# Reading a nanobody interface on a VapC toxin

The surface this nanobody covers is built from helices, the loops beside them and a little of one strand. It mixes nonpolar side chains with acidic and basic ones and with exposed backbone. It belongs to a VapC family toxin from Actinomycetota, part of a type II toxin-antitoxin system.

Target sequence: MSLLLDTATLIWATADPSRLSPAAAAALDGADDLFVSAASAWEVATKHRLGRLPTVGRLIERWDTELERFDLGQLDIAHRHTIRAGAIDVPHHDPFDRIIAAQAEIEDMTLVANDRAFDLFPVRRLW

Starting nanobody: DVQLVESGGGLVQPGGSLRLSCAASESITRFYIDAWYRQGPGEQRELVAVIYGRGNTEYADSVKGRFTISRDNAKNMVYLLMSNLRPEDTAVYYCNRNGREPWGQGTQVTVSS

In silico complex, binder last:
Amino acid sequence: MSLLLDTATLIWATADPSRLSPAAAAALDGADDLFVSAASAWEVATKHRLGRLPTVGRLIERWDTELERFDLGQLDIAHRHTIRAGAIDVPHHDPFDRIIAAQAEIEDMTLVANDRAFDLFPVRRLW
Amino acid sequence: DVQLVESGGGLVQPGGSLRLSCAASESITRFYIDAWYRQGPGEQRELVAVIYGRGNTEYADSVKGRFTISRDNAKNMVYLLMSNLRPEDTAVYYCNRNGREPWGQGTQVTVSS
């Protein structure tokens, strides 16, 4: 089973895994492959620059090394992902979330995310 | 808030064996990277062994083949089995999770002829 982490799950897993729910932790432990979207890299970098994520500087500075250290695959954004993200007709406007949800749908991955807003999208959410 | 407590140190003769233990207060997850470090007299703390969340391990060249790091998920324990000990292995040994502060008090290992 392949799982896609949303941005908050990535931050918690790499910085404070105790904040993962028991179900999320079990699923992540049992999965064959774990992925992080390039949208999460963009979101983390953007919010850090804006002063909203002060504790992610190490993650941003050493992105490739940190993802490798935690055995997290990097999922590139393709044109089909961005087109789908723009087209999904749901009342949720966060472009990072829309791309992540579109990737989970298209790549047939379960999304690990605490945010129930993802339930608006045609994706399986686990938390 | 994760507290790691080292134990199992002591005085041992060269060539002897010793098992260090590290008790954690939380269940082990894939994202916990546990390690043993050591600091000898007048030396900097050095990495000895690492166990990653998936169970793979890495060792410092100075201990490769003599030391084994392991983890017991049911007991929330991380171990360092030390064999064929040498006087150079004399140090305070520390376990650590994900490279985070604070460090524990450690456990003293003394290898003396």
């Amino acid at each position: 089973m392949s799982l896609l982490l949303d941005t908050a799950t990535l931050i918690w897993a790499t910085a404070d895994p105790s904040r993962l729910s028991p179900a999320a932790a079990a699923a992540l432990d049992g999965a064959d492959d774990l992925f992080v979207s390039a949208a999460s890299a963009w979101e983390v970098a953007t919010k850090h620059r804006l002063g909203r994520l002060p504790t992610v500087g190490r993650l941003i500075e050493r992105w490739d090394t940190e993802l490798e250290r935690f055995d997290l695959g990097q999922l590139d954004i393709a044109h089909r992902h961005t087109i789908r993200a723009g087209a999904i007709d749901v009342p949720h406007h966060d472009p990072f979330d829309r791309i992540i949800a579109a990737q989970a749908e298209i790549e047939d991955m379960t999304l690990v995310a605490n945010d129930r807003a993802f339930d608006l999208f045609p994706v399986r959410r686990l938390w | 808030d994760v507290q790691l407590v080292e134990s199992g140190g002591g005085l041992v003769q060269p060539g002897g064996s010793l098992r260090l233990s590290c008790a954690a207060s939380e269940s082990i997850t894939r994202f916990y990277i546990d390690a043993w470090y050591r600091q000898g007299p007048g030396e900097q703390r050095e990495l000895v062994a690492v166990i990653y969340g998936r169970g793979n391990t890495e060792y410092a060249d100075s201990v490769k083949g003599r030391f084994t790091i392991s983890r017991d998920n049911a007991k929330n324990m991380v171990y360092l089995l030390m064999s064929n000990l040498r006087p150079e292995d004399t140090a305070v040994y520390y376990c650590n999770r994900n490279g985070r502060e604070p460090w524990g008090q450690g456990t003293q290992v003394t290898v003396s002829s």

All structures and binding effects described here come from calculation, not experiment. Residues are numbered sequentially along each chain, not by an antibody scheme. Each round makes a replacement in the baseline, the best design so far, and is compared with it. CDR1, CDR2 and CDR3 are the nanobody's binding loops.

## 1. R100W

The binder's R100, in CDR3, hydrogen-bonds to the backbone of target A15. With tryptophan there, predicted affinity is higher, and R100W enters the baseline.

W100 lies against target A15 and P17, while binder F31 trades contact with target L72 for L20. A broad ring probably suits these small nonpolar residues well enough to outweigh the lost hydrogen bond.

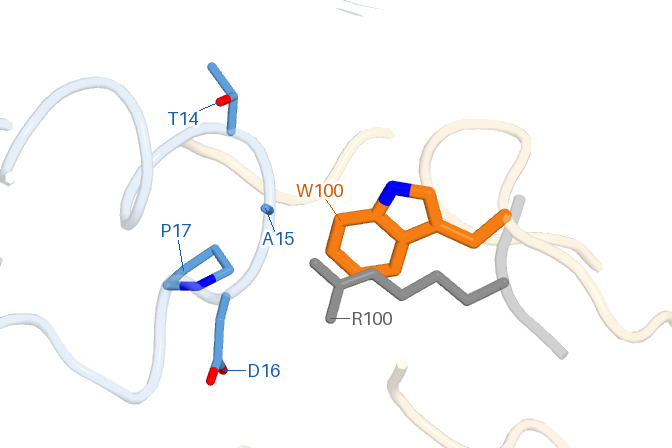
R100W near target A15 and P17, with the old side chain gray, the new one orange and target residues blue. Dashes in these pictures mark polar contacts in a single prediction; the text goes by what most predictions agree on, which may be fewer bonds.

## 2. F31I

In CDR1, binder F31 nestles among target A13, P17, L20, L28, L34 and F70. Isoleucine is predicted to weaken binding sharply.

The variant has no reliable placement on the target. Isoleucine is still hydrophobic, but it is smaller and branched, and probably cannot fill this patch as a flat ring does.

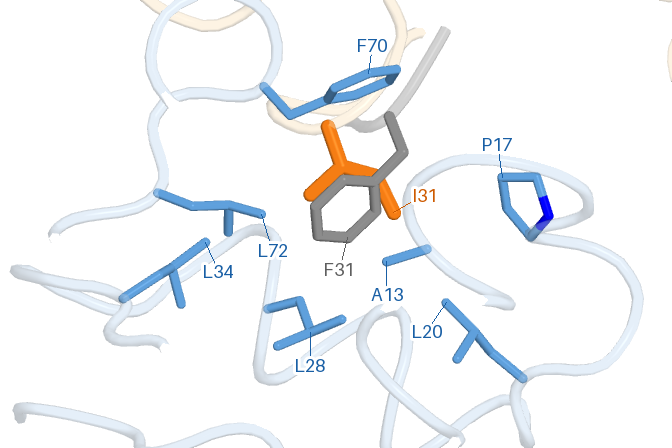
F31I among target A13, P17, L28, L34 and F70.

## 3. R30E

Binder R30, also in CDR1, hydrogen-bonds to the backbone of target L28 and A31, rests against D29 and L34, and forms a salt bridge with D71. Its own backbone bonds to target D29. Glutamate brings a large predicted loss.

The calculation finds no convincing complex. Glutamate cannot donate hydrogen bonds to backbone carbonyls, and its charge would likely repel the target's aspartates.

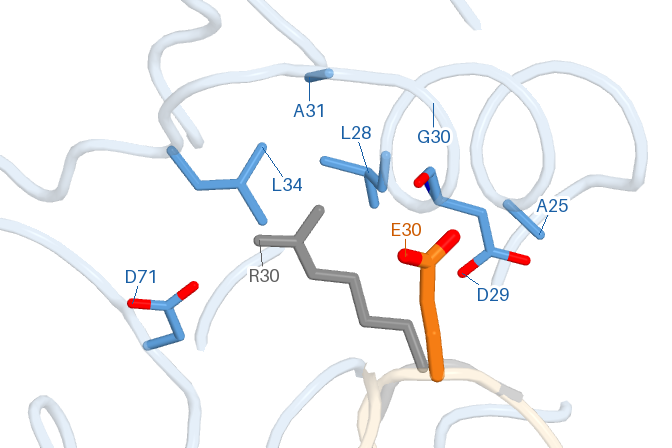
R30E laid onto the earlier design's pose, near target L28, D29, A31 and D71.

## 4. Y32F

The ring of binder Y32, in CDR1, sits against target P17. Phenylalanine, which lacks only the hydroxyl, scores below the baseline.

F32 still meets P17, so the contacts do not explain the drop. The hydroxyl may make a useful polar interaction nearby.

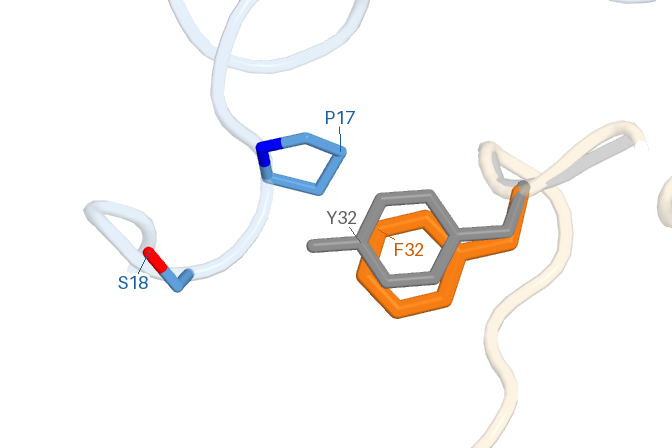
Y32F beside target P17 and S18.

## 5. R30Y

Tyrosine now replaces binder R30, the partner of target D71 and of the backbone at L28 and A31. The calculation strongly disfavors it.

No dependable pose emerges. Tyrosine avoids glutamate's negative charge, so the two results together suggest that arginine's positive charge and spread of hydrogen-bond donors are what matter.

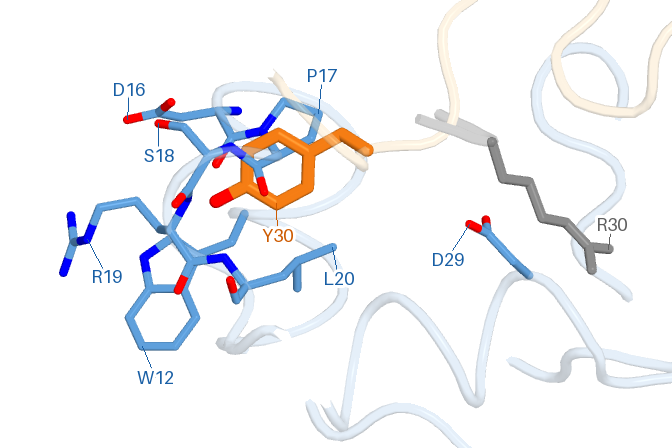
R30Y laid onto the earlier design's pose, with target P17, S18, L20 and D29.

## 6. I33T

Binder I33, in CDR1, leans on the helical target residues R69 and F70. With threonine, predicted affinity is much lower.

The binding geometry becomes uncertain. Threonine is smaller and more polar than isoleucine, and either difference could be responsible.

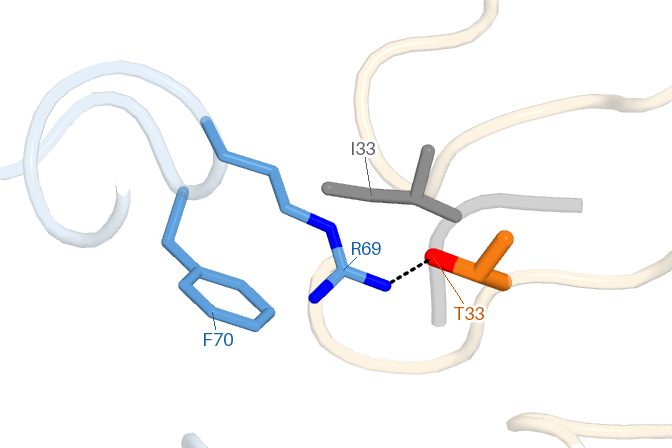
I33T next to target R69 and F70.

## 7. I33V

Valine shortens binder I33 by one carbon at the same contact with target R69 and F70. This variant scores far below the baseline.

It too lacks a trustworthy pose. Since valine is nonpolar, lost bulk is a likelier common cause than threonine's polarity.

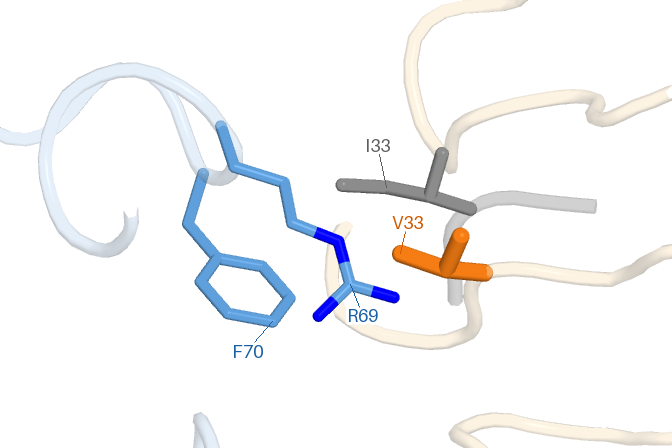
I33V next to target R69 and F70.

## 8. N98S

In CDR3, binder N98 only grazes target T14, R58, R69 and F70. Serine produces a large predicted loss.

The model cannot place this variant with confidence, which such light contacts do not explain. Asparagine may help hold the binder's own loop in shape.

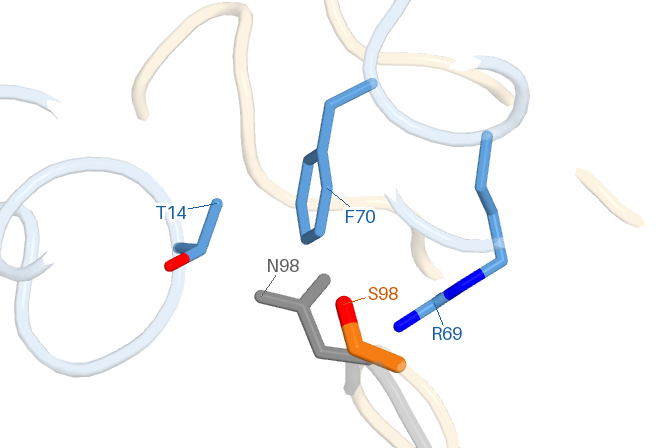
N98S laid onto the earlier design's pose, near target T14, R69 and F70.

## 9. N98E

Glutamate puts a negative charge at binder position 98, where asparagine brushes target R58 and R69. It is predicted to weaken binding greatly.

No credible complex forms, so nearby arginines do not guarantee a useful salt bridge. As with serine, losing asparagine's particular size and hydrogen-bonding pattern may be the problem.

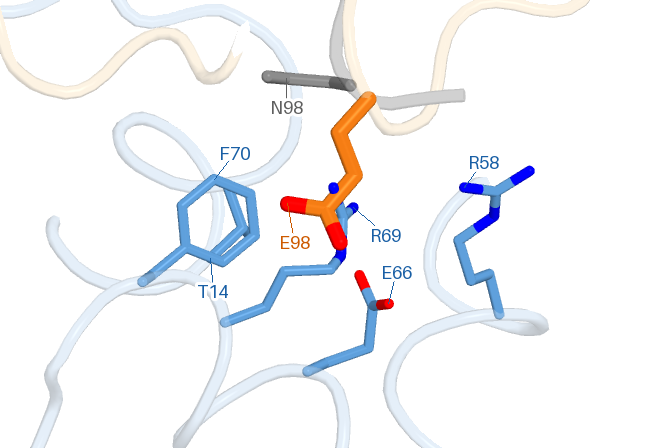
N98E laid onto the earlier design's pose, near target R58, R69 and F70.

## 10. R54G

From CDR2, binder R54 forms a salt bridge with target D71 and a hydrogen bond to the backbone of target D32. Predicted affinity is far lower with glycine.

The pose is left unresolved. Removing the side chain eliminates both interactions and may also loosen the loop.

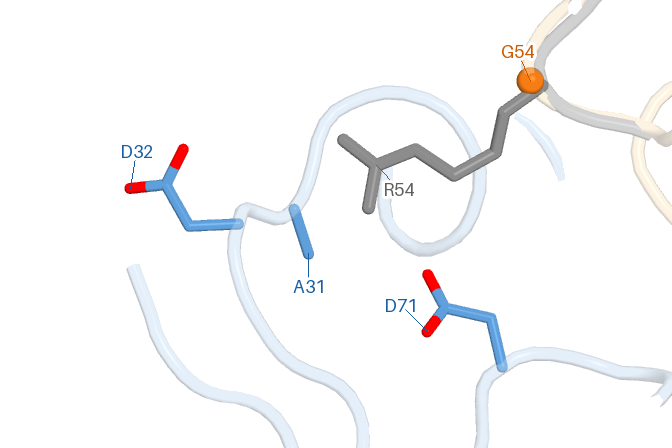
R54G near target A31, D32 and D71.

## 11. R54M

Methionine offers a long but uncharged substitute for binder R54 and its links to target D32 and D71. The calculation disfavors it, though less than glycine.

M54 makes only glancing contact with D71. A flexible chain seems to preserve some fit, but it cannot supply the salt bridge or hydrogen bond.

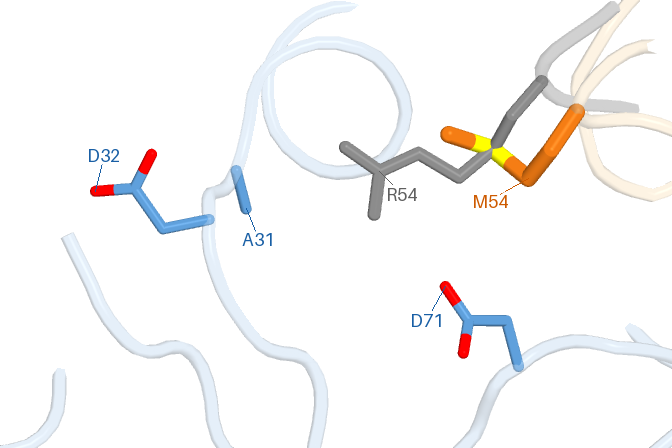
R54M near target A31, D32 and D71.

## 12. F31R

Arginine takes the place of binder F31 in the nonpolar patch around target A13, L28 and F70. The result is a steep predicted loss.

No placement is convincing. Burying a charge among hydrophobic side chains is probably costly, and the ring's fit is lost as well.

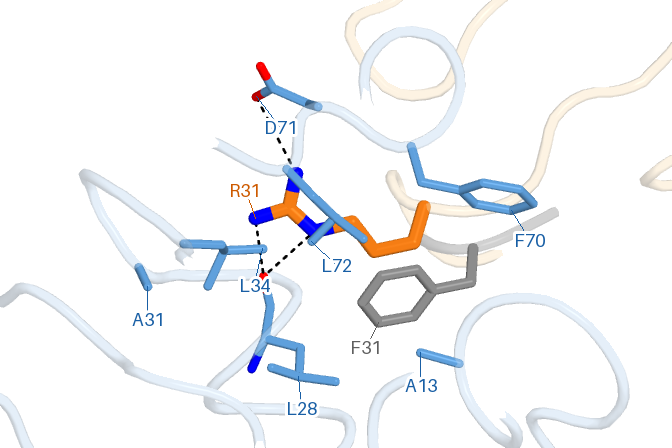
F31R among target A13, L28, L34 and F70.

## 13. I33Y

Tyrosine brings a larger side chain to binder position 33, where isoleucine touches target R69 and F70. It scores above the baseline, and I33Y is carried forward alongside R100W.

Y33 itself makes no consistent target contact, but its neighbors shift. Binder T29 now meets target D29, and binder R30 gains hydrogen bonds to the backbone of target F70 and D71. R30 also gives up its side-on contact with D29 and its D71 salt bridge, and binder F31 leaves target L20. The benefit may be indirect, with bulk at position 33 shaping how CDR1 sits, which would also fit the losses with threonine and valine.

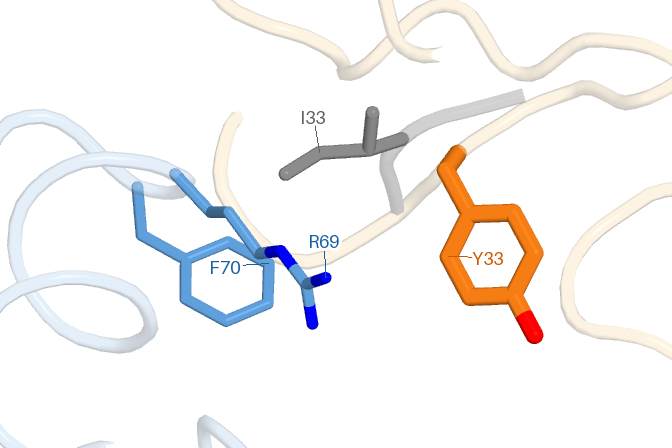
I33Y with target R69 and F70.

## 14. F31K

Binder F31 now contacts target A13, P17, L28, F70 and L72. Replacing it with lysine makes predicted affinity much lower.

The complex is no longer modelled reliably. Like arginine, lysine probably pays for bringing a charge into a greasy patch, and its slender chain is a poor substitute for a ring.

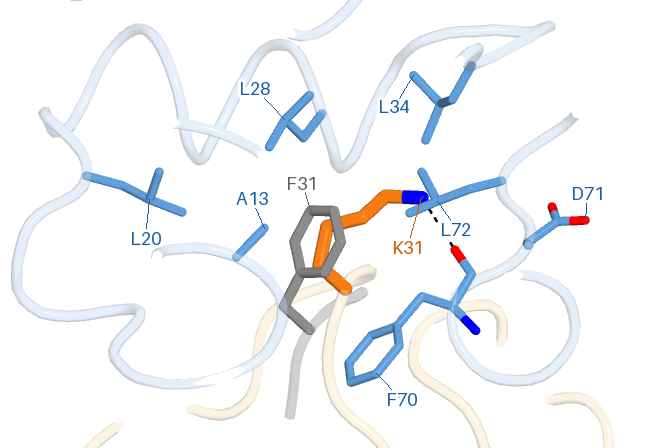
F31K among target A13, L28, F70 and L72.

## 15. E58Y

Binder E58, counted here with CDR2, forms a salt bridge with target R69. Tyrosine is predicted to weaken binding.

Y58 finds no lasting partner on the target. An aromatic ring can stack on arginine, but here the charge pair appears to be lost with nothing in return.

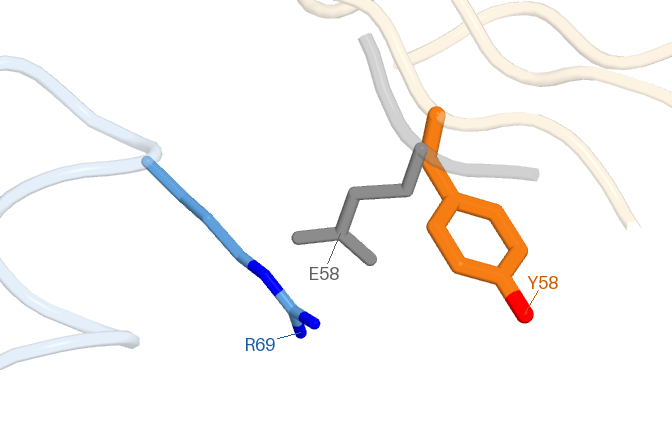
E58Y with target R69.

## 16. N56Y

Binder N56, in CDR2, hydrogen-bonds to the backbone of target E68. Tyrosine gives a predicted gain, so N56Y joins the baseline.

Y56 rests against target E68 and R69. Elsewhere, binder R30 recovers its salt bridge with target D71, and binder Y32 loses a hydrogen bond that the previous baseline makes to the backbone of target S18. The ring probably benefits from covering the nonpolar stems of the two long, charged side chains, and the restored salt bridge may contribute.

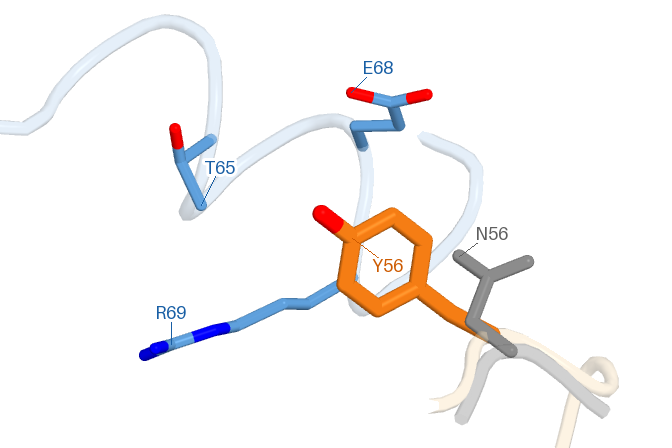
N56Y beside target T65, E68 and R69.

## 17. R54L

In this baseline, binder R54 forms salt bridges with target D32 and D71 and also lies along D71. The leucine variant scores far lower.

Its pose is uncertain. Glycine, methionine and leucine all remove the positive charge, which this acidic spot appears to want. Methionine's reach and flexibility may explain its milder loss, though it is compared with an earlier baseline.

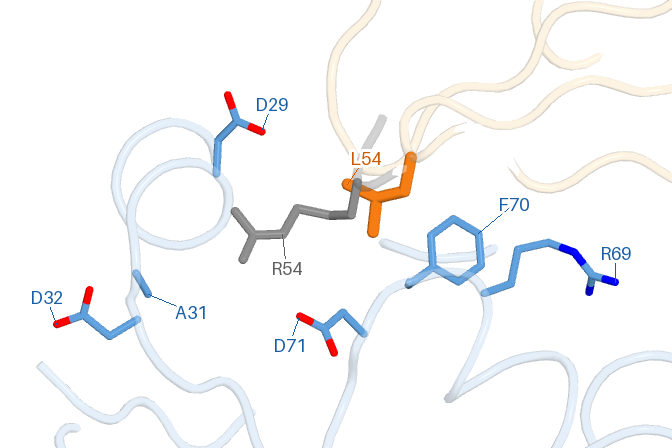
R54L near target D32, F70 and D71.

## 18. F31Y

Tyrosine adds a hydroxyl to binder F31, whose ring is surrounded by target A13, P17, L28, F70 and L72. This is heavily disfavored by the calculation.

No well-supported pose remains. The patch may have neither room nor a hydrogen-bond partner for the hydroxyl, so being aromatic does not seem to be enough.

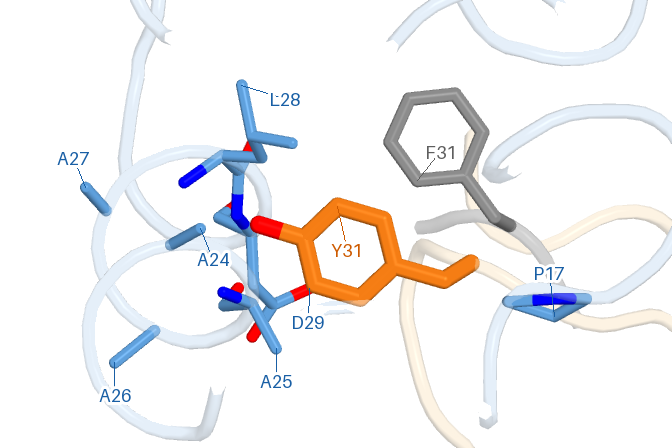
F31Y laid onto the earlier design's pose, near target P17, A25, L28 and D29.

## The resulting design

The best design carries R100W, I33Y and N56Y. Its predicted affinity is far higher than that of the starting nanobody, and its interface is modelled with moderate confidence.

Final sequence: DVQLVESGGGLVQPGGSLRLSCAASESITRFYYDAWYRQGPGEQRELVAVIYGRGYTEYADSVKGRFTISRDNAKNMVYLLMSNLRPEDTAVYYCNRNGWEPWGQGTQVTVSS

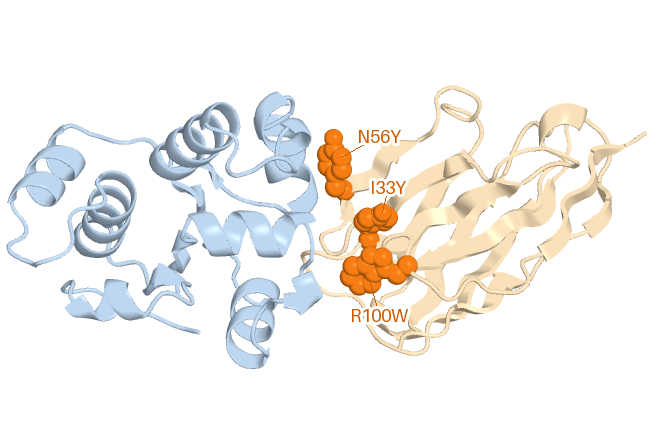
The whole final complex, with the target pale blue, the binder pale orange and side chains that differ from the start as orange spheres.

## What this target wants

The predictions favor a hydrophobic anchor flanked by positive charges. Binder F31 fills the patch formed by target A13, P17, L28, F70 and L72, where isoleucine, arginine, lysine and even tyrosine bring large predicted losses. Binder R30 and R54 both pair with target D71, with R30 also bonding to the target's backbone and R54 reaching target D32. Every neutral or acidic replacement tried at these positions is disfavored.

Around that core, the calculation favors aromatic rings on the binder: W100 and Y32 against target P17, and Y56 across target E68 and R69. Target R69 also pairs with binder E58, which scores better left acidic, and contacts binder Y52, which is untested.

Some preferences appear to be indirect. Binder position 33 favors bulky tyrosine despite its lack of stable target contact, and position 98 favors asparagine over serine or glutamate. The predictions argue against shrinking residue 33, removing the hydroxyl of Y32, or assuming that a lightly contacting residue is free to change.